# A minibinder against the loops of a VCBS repeat-containing protein

A glutamate closed the target chain, the VCBS repeat-containing protein of Flavobacterium rakeshii, and formed the binding site together with an acidic loop and a cysteine-bearing loop.

Target sequence: MKFFFYTAVAIVCLASCNNKTQDKTLAKADITTEKDTLILSKKFNDNIVVGDFDGDTQKDSAFLMLNTQNNLHAIKIKYHSGNTDILGGGNSIVGNKKFTDAGLGIFKIAPKDHIYFNNVGVDGDILREEDVKDEDKIKLPNDGIFLHYKESCGGGIIYNENGTYKWIIQE

Starting 64-residue minibinder: NLEEAFEDVREIMMPVPYKEIKKGKEEALKKLGDKYPPEVEKVLNKFVKHAEEKYKKAKEAEAQ

A model of the two together, with the target as the first chain:
């Protein structure tokens, strides 16, 4: 009958990482594109941070990667367990917002032992610490990653909260 | 609405250097002014004020 079993090799298994089925014809946005598309970025001085990014008290690594197909930067987080997450480098969501480019210039640890807050109000007001209620201050569950333009307003902190990535605005 | 204006302005203004912030405002007004005229200008003025404060602080730290 047609190419069903061969097409199954070509089409199936889009959901699983690496895919014990050896079908390499998945969508280009699948997990196998990392190998030939993402390279460690050499554009900025800092491209690796080490911290506990999921709260298991083990050190994890975050790498600033370049997507060579679109020239956008991604964050690749490699947990000590061997699991990896990729944020940015194209279509990506953090905190219910589009996050496409991690290549802002500054790439540093956001230590868990600091208190943070979103410093922009819903109407665009820039808030100082004294303007923020204690209940709106954010204590990270684990280390986060600080991203910022060097001499510009834009930036924030990405952190993992129980498997969901969230953003703290740092303008 | 105001939230949409903020997101559009933020996307344009994020990479604009502090010392170029007034020029960046003028360019953003050209791109966005017809969509949300009063909201866009309000948000842009807040960004300009913030950026000028950051630039002043950076210059003061440099003088140390």
């Amino acid at each position: 009958m047609k190419f069903f079993f061969y097409t199954a090799v070509a089409i199936v298994c889009l959901a699983s990482c690496n895919n014990k089925t050896q079908d390499k014809t998945l969508a280009k946005a699948d997990i196998t594109t990392e190998k030939d598309t993402l390279i460690l970025s050499k554009k900025f001085n800092d491209n690796i941070v080490v911290g506990d990014f999921d709260g298991d008290t083990q050190k994890d690594s975050a790498f600033l990667m370049l997507n060579t197909q679109n020239n956008l930067h991604a964050i690749k987080i490699k947990y000590h367990s061997g699991n990896t997450d990729i944020l940015g480098g194209g279509n990506s969501i953090v905190g219910n917002k589009k996050f496409t480019d991690a290549g802002l210039g500054i790439f540093k640890i956001a230590p868990k032992d600091h208190i943070y807050f979103n410093n922009v109000g819903v109407d665009g007001d820039i808030l100082r610490e004294e303007d923020v209620k204690d209940e709106d201050k954010i204590k990270l569950p684990n280390d986060g990653i600080f991203l910022h333009y060097k001499e510009s307003c834009g930036g924030g902190i990405i952190y993992n909260e129980n498997g969901t990535y969230k953003w703290i605005i740092q303008e | 609405n105001l939230e949409e204006a903020f997101e559009d302005v933020r996307e344009i203004m994020m990479p604009v250097p502090y010392k170029e912030i007034k020029k960046g405002k003028e360019e953003a007004l050209k791109k966005l002014g017809d969509k949300y005229p009063p909201e866009v200008e309000k948000v842009l003025n807040k960004f300009v004020k913030h950026a000028e404060e950051k630039y002043k602080k950076a210059k003061e730290a440099e003088a140390q």

All structures and outcomes here were computed, and none was checked by experiment. Each candidate carried substitutions in the working design, the best binder up to that point. Residues numbered 97 or above belong to the target, and the others named here to the binder.

## Helices 1 and 3 at the acidic loop and the terminus

The R10S/V16S candidate showed reduced predicted binding. In helix 1, Arg10 had formed a salt bridge with the target's terminal Glu171 and hydrogen-bonded to the Gly155 backbone, while the backbone of loop residue Val16 bonded to Ser152. The candidate could not be placed reliably, leaving the cause uncertain.

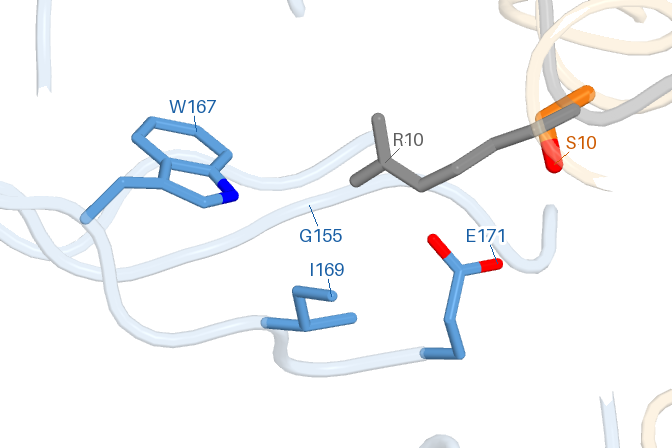
R10S overlaid on the earlier pose near target Gly155 and Glu171, with the old side chain gray, the new one orange and target residues blue. Throughout, dashed lines are the polar contacts of just the one model drawn; the text goes by what most predictions agree on, which may be fewer bonds.

K46S/H50I was predicted to be roughly equivalent to the working design and was not kept. In helix 3, Lys46 had paired with Asp123 and Asp125, and His50 had rested against Ile126 and Glu171. With the new pose uncertain, the tie did not establish that those contacts were dispensable.

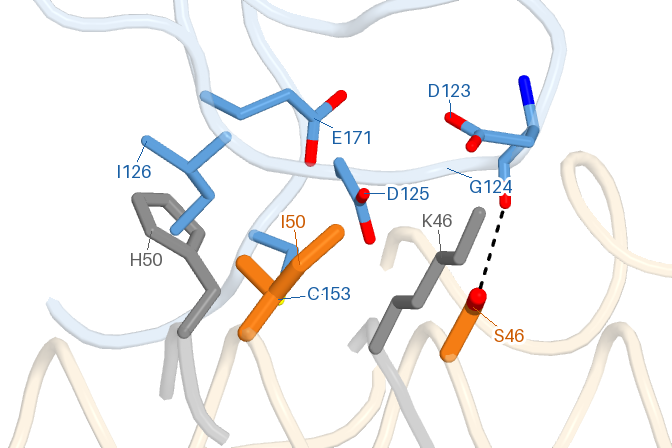
K46S and H50I with target Asp123, Asp125, Ile126 and Glu171.

Grafting F6K onto the working design greatly improved its modelled grip, and the substitution was kept. Phe6 in helix 1 had leaned on Val120, whereas lysine formed a salt bridge with Asp123, replacing the one from Lys46. Arg10 now met Val120. A positive charge probably suited this acidic loop better than a nonpolar ring.

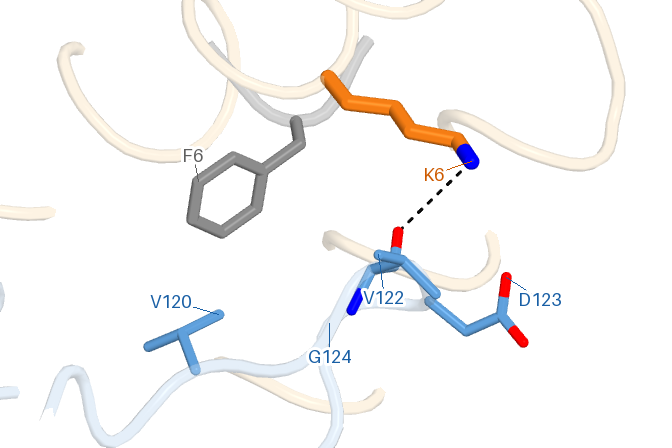
F6K with target Val120, Val122, Asp123 and Gly124.

The H50N candidate showed sharply reduced predicted binding. Asparagine still touched Ile126 and bonded to the Gly124 backbone, but gave up histidine's packing and hydrogen bond with Glu171. The Lys6 salt bridge also disappeared. Although binder Lys54 reached the Glu171 backbone, that apparently did not compensate.

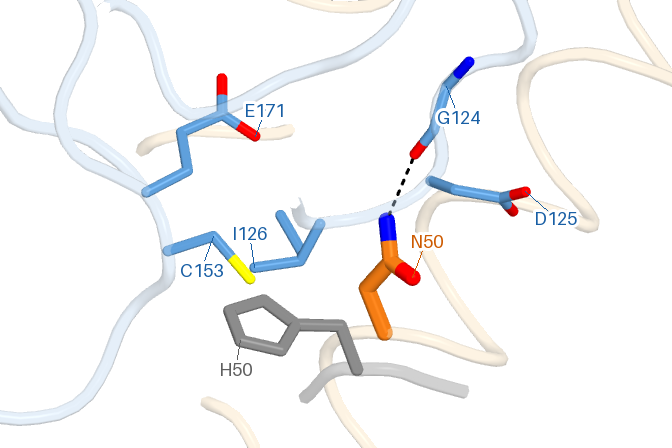
H50N with target Gly124, Ile126 and Glu171.

E3K/F47Y was predicted to bind more strongly than the working design and replaced it. Glu3 in helix 1 had lacked a steady partner, but lysine bonded to the Val122 backbone. In helix 3, Tyr47 retained phenylalanine's contact with Cys153 and added Ile126. The binder shifted, and Lys6 moved its salt bridge to Asp125 while engaging Gly124 and the Asp123 backbone. Neither substitution could be credited alone.

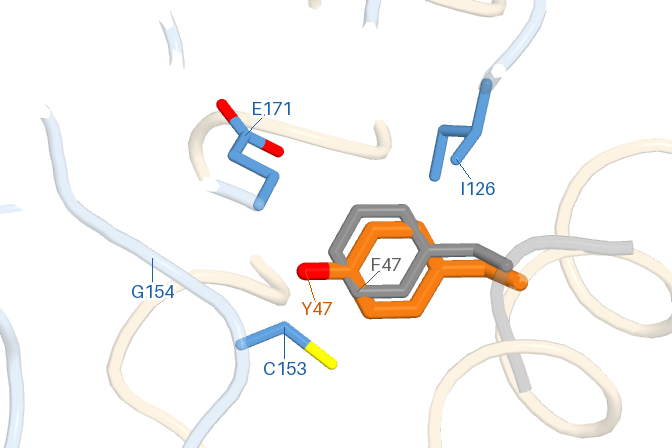
F47Y near target Ile126, Cys153 and Glu171, with the old binder overlaid on the new pose.

## Around the cysteine-bearing loop

Introducing Y18L greatly loosened the modelled grip. Tyr18, in the binder's loop, had lain across Glu151, Ser152 and Cys153. Leucine preserved the main-chain bond with Glu151 but lost the Cys153 contact and the hydrogen bond to the Ser152 backbone, suggesting that tyrosine's reach and hydroxyl mattered.

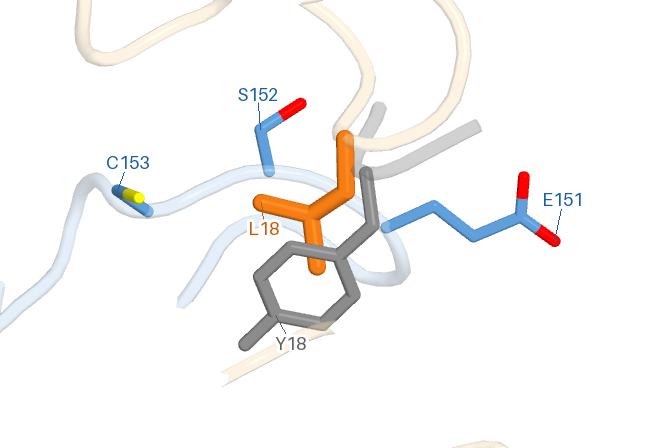
Y18L with target Glu151, Ser152 and Cys153.

The A51L candidate showed reduced computed binding. Ala51 in helix 3 had only grazed Cys153, whereas leucine pressed against it. Binder Met14 meanwhile lost contact with Tyr149, so the extra bulk may have disturbed how this loop was seated.

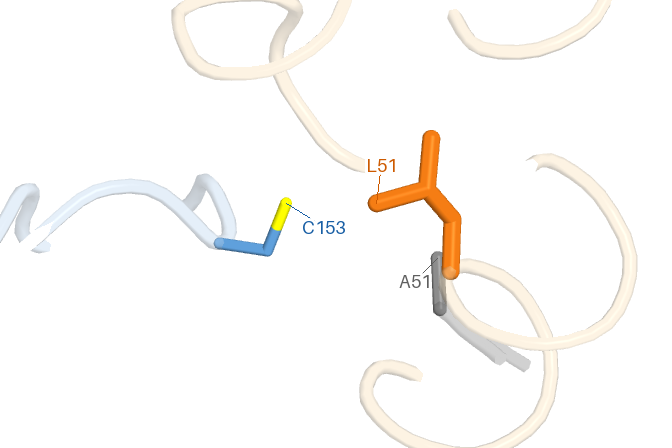
A51L beside target Cys153.

M14G/P15K came out stronger than the working design in the prediction, and both substitutions were carried forward. At the end of helix 1, glycine surrendered methionine's packing but kept its main-chain bond with Gly154. Lys15 lay against Tyr149 as proline had, without the backbone bond to Ser152, and Tyr47 gained packing against Glu171. These contacts did not clearly explain the gain.

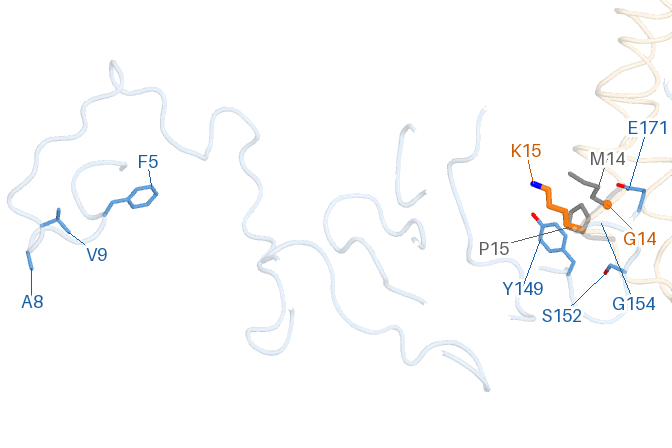
M14G and P15K with target Tyr149, Ser152 and Gly154.

## The helical faces toward Gly124 and Cys153

Adding K3R/K6Y loosened the predicted grip. Arg3 touched Val122 without lysine's hydrogen bond. Tyr6 reached Val120 and Glu171 but forfeited the Asp125 salt bridge and the bond to the Asp123 backbone. Ring packing may have been a poor exchange for charge pairing, though either substitution could have been responsible.

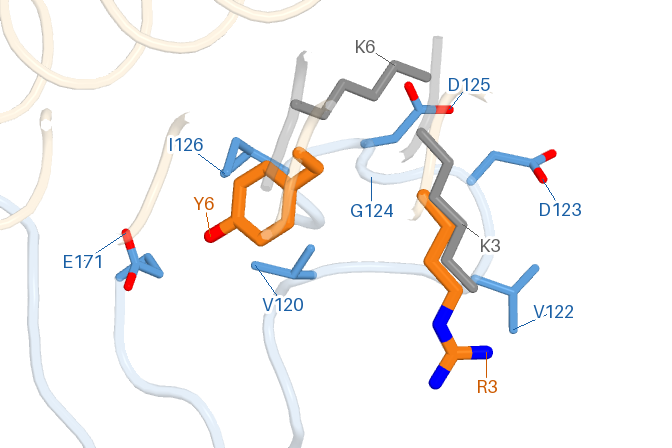
K3R and K6Y with target Val120, Val122, Asp125 and Glu171.

The A51Q candidate showed reduced predicted binding. Glutamine made fuller contact with Cys153 than alanine had, while Tyr47 stopped packing against Glu171. Since polar glutamine and nonpolar leucine had fared alike, size seemed the likelier problem.

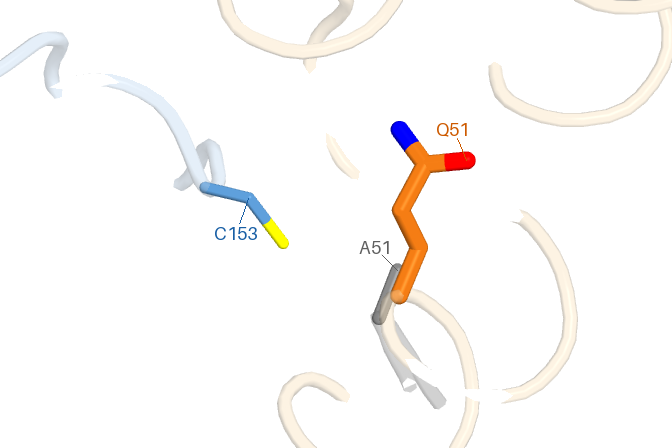
A51Q beside target Cys153.

Y47H/K54M was predicted to be weaker than the working design. Tyr47 had spanned Ile126, Cys153 and Glu171, hydrogen-bonding to the last, but the smaller histidine scarcely reached them. Further along helix 3, methionine could not donate the hydrogen bond that Lys54 had made to the Glu171 backbone. Both losses plausibly contributed.

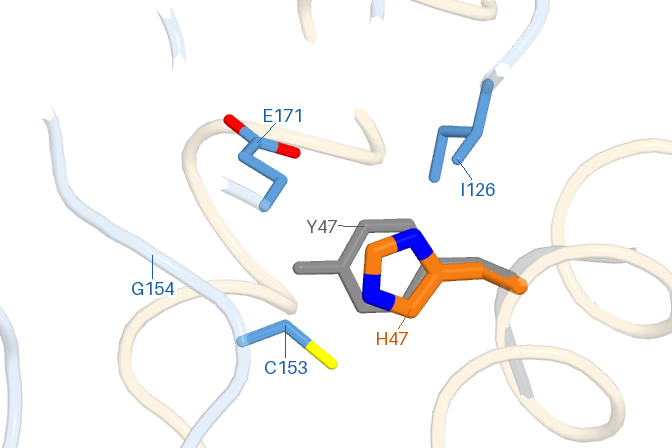
Y47H with target Ile126, Cys153 and Glu171.

Grafting on K6E/K15Y greatly loosened the modelled grip. Glu6 touched Asp123 and bonded to the Gly124 backbone, but the Asp125 salt bridge vanished, as did the bonds from Lys3 and Arg10 to that loop. Tyr15 maintained the Tyr149 contact. Repulsion between Glu6 and the aspartates was a plausible cause, though it was not isolated.

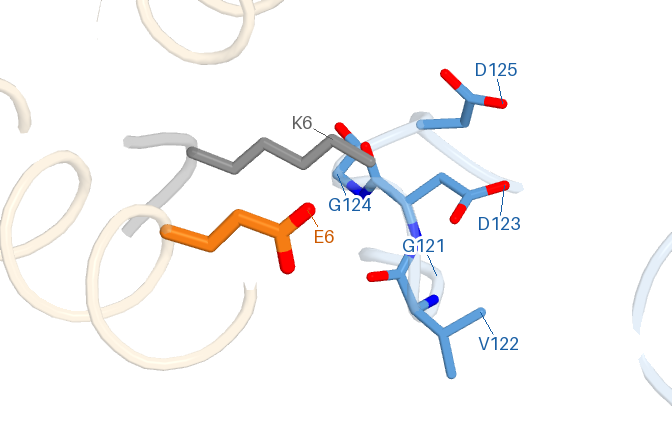
K6E with target Asp123, Gly124 and Asp125.

## Contacts across both loops and Glu171

The Y18F/A51H candidate showed greatly reduced predicted binding. Lacking the hydroxyl, Phe18 lost the bond to the Ser152 backbone, and it also left Cys153, which His51 now contacted. Tyr47 and Lys54 each lost an interaction with Glu171. The missing hydroxyl and the added bulk could both have hurt.

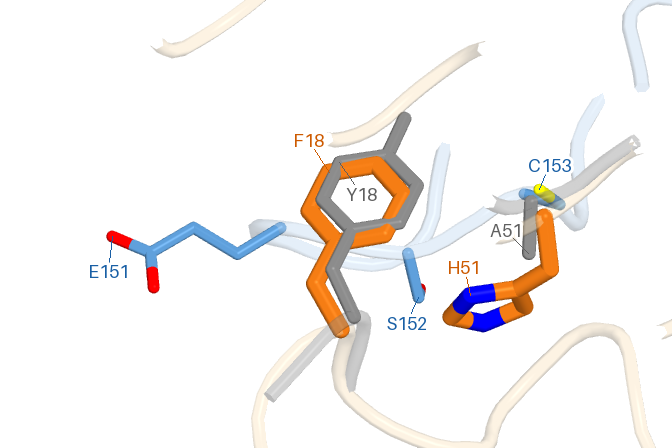
Y18F and A51H with target Glu151, Ser152 and Cys153.

R10Q/A51Y was computed to be far weaker than the working design. Arg10 had lain against Val120 and Glu171 and bonded to the Gly124 backbone, whereas the shorter glutamine only brushed the target. Tyr51 gained packing and a hydrogen bond at Cys153, but Lys3 and Lys6 lost their earlier bonds to the acidic loop, which may have outweighed that gain.

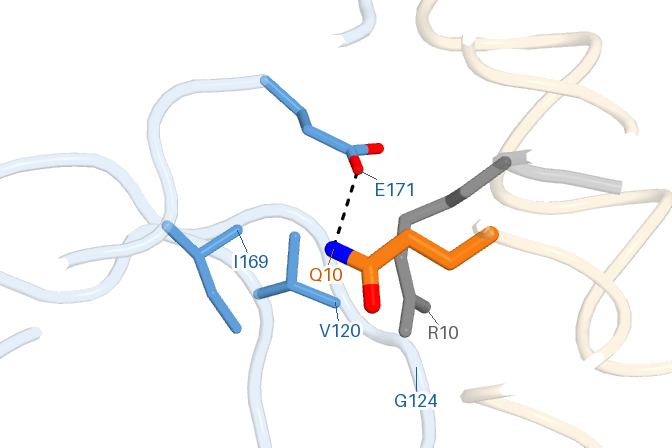
R10Q with target Val120, Gly124 and Glu171.

Introducing Y18F/K54Y severely loosened the predicted grip. Phe18 kept all of tyrosine's packing this time, yet again lacked the Ser152 hydrogen bond. Tyr54 merely skimmed His148 and Cys153, abandoning lysine's hold on Glu171. The pose shifted and Lys3 and Lys6 lost bonds to the acidic loop's backbone, so the cost may have been spread across the interface.

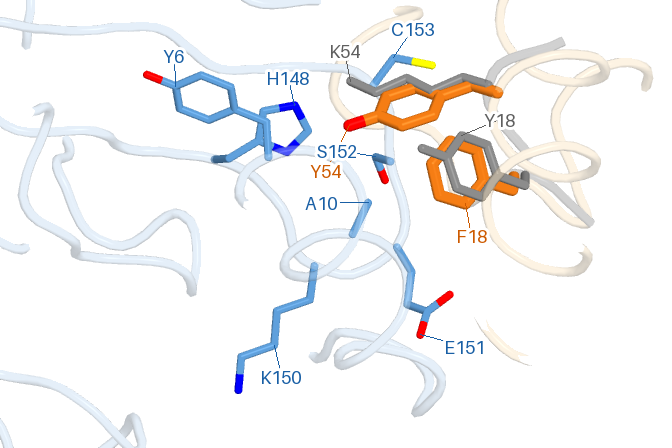
Y18F and K54Y near target His148, Ser152 and Cys153, with the old binder overlaid on the new pose.

The K6F/Y47F candidate, which restored both starting phenylalanines, showed much reduced predicted binding. Phe6 only rested on Asp123, without lysine's polar bonds, and Phe47 held Cys153 but neither Ile126 nor Glu171. This agreed with the earlier advantage of lysine at position 6, though the share due to position 47 remained unknown.

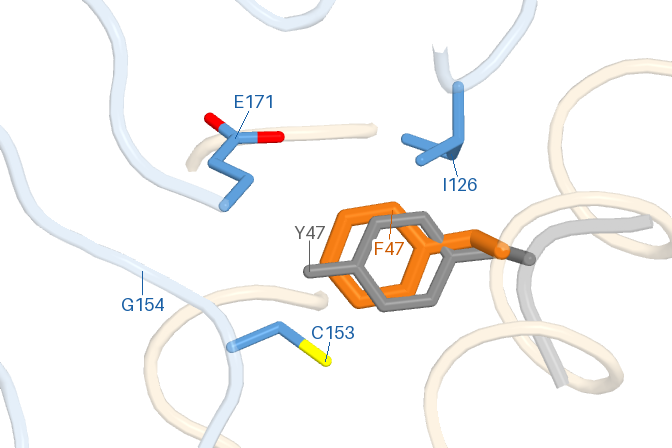
Y47F with target Ile126, Cys153 and Glu171.

E7L/R10L was weaker than the working design in the prediction. Position 7 in helix 1 had no lasting target contact before or after. Leu10 touched Gly124 but lacked arginine's hydrogen bond and its reach to Val120 and Glu171, making it the likelier cause.

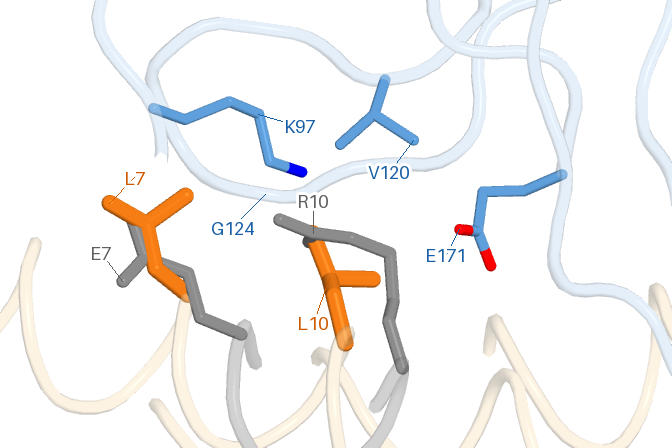
E7L and R10L with target Lys97, Val120, Gly124 and Glu171.

## The whole interface

The best design overall combined E3K, F6K, M14G, P15K and F47Y. It was predicted to bind far better than the start, with a confidently modelled interface.

Final sequence: NLKEAKEDVREIMGKVPYKEIKKGKEEALKKLGDKYPPEVEKVLNKYVKHAEEKYKKAKEAEAQ

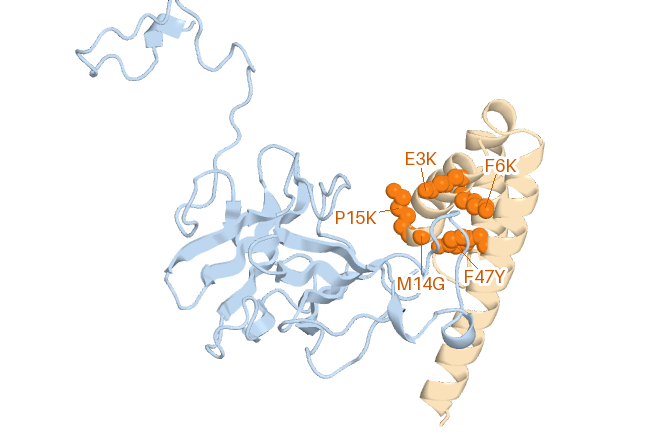
The final complex, with the target pale blue, the binder pale orange and side chains differing from the start as orange spheres.

The predictions favored long, positive side chains facing the target's acidic loop, most clearly Lys6, accompanied by Lys3 and Arg10. Along the cysteine-bearing loop they favored Tyr18, with both ring and hydroxyl. Nearby, Gly14 and Val16 supplied backbone bonds and Lys15 met Tyr149, although Gly14 and Lys15 were only introduced together. Around Ile126 and Glu171 they favored rings able to hydrogen-bond, His50 and Tyr47, supported by Lys54.

They disfavored acidic or aromatic residues at binder position 6, shorter neutral ones at 10, leucine or phenylalanine at 18, and asparagine at 50, though several of these lessons rested on paired substitutions. Position 51 was best left small, since every larger residue tried there touched Cys153 more fully yet came with weaker predicted binding.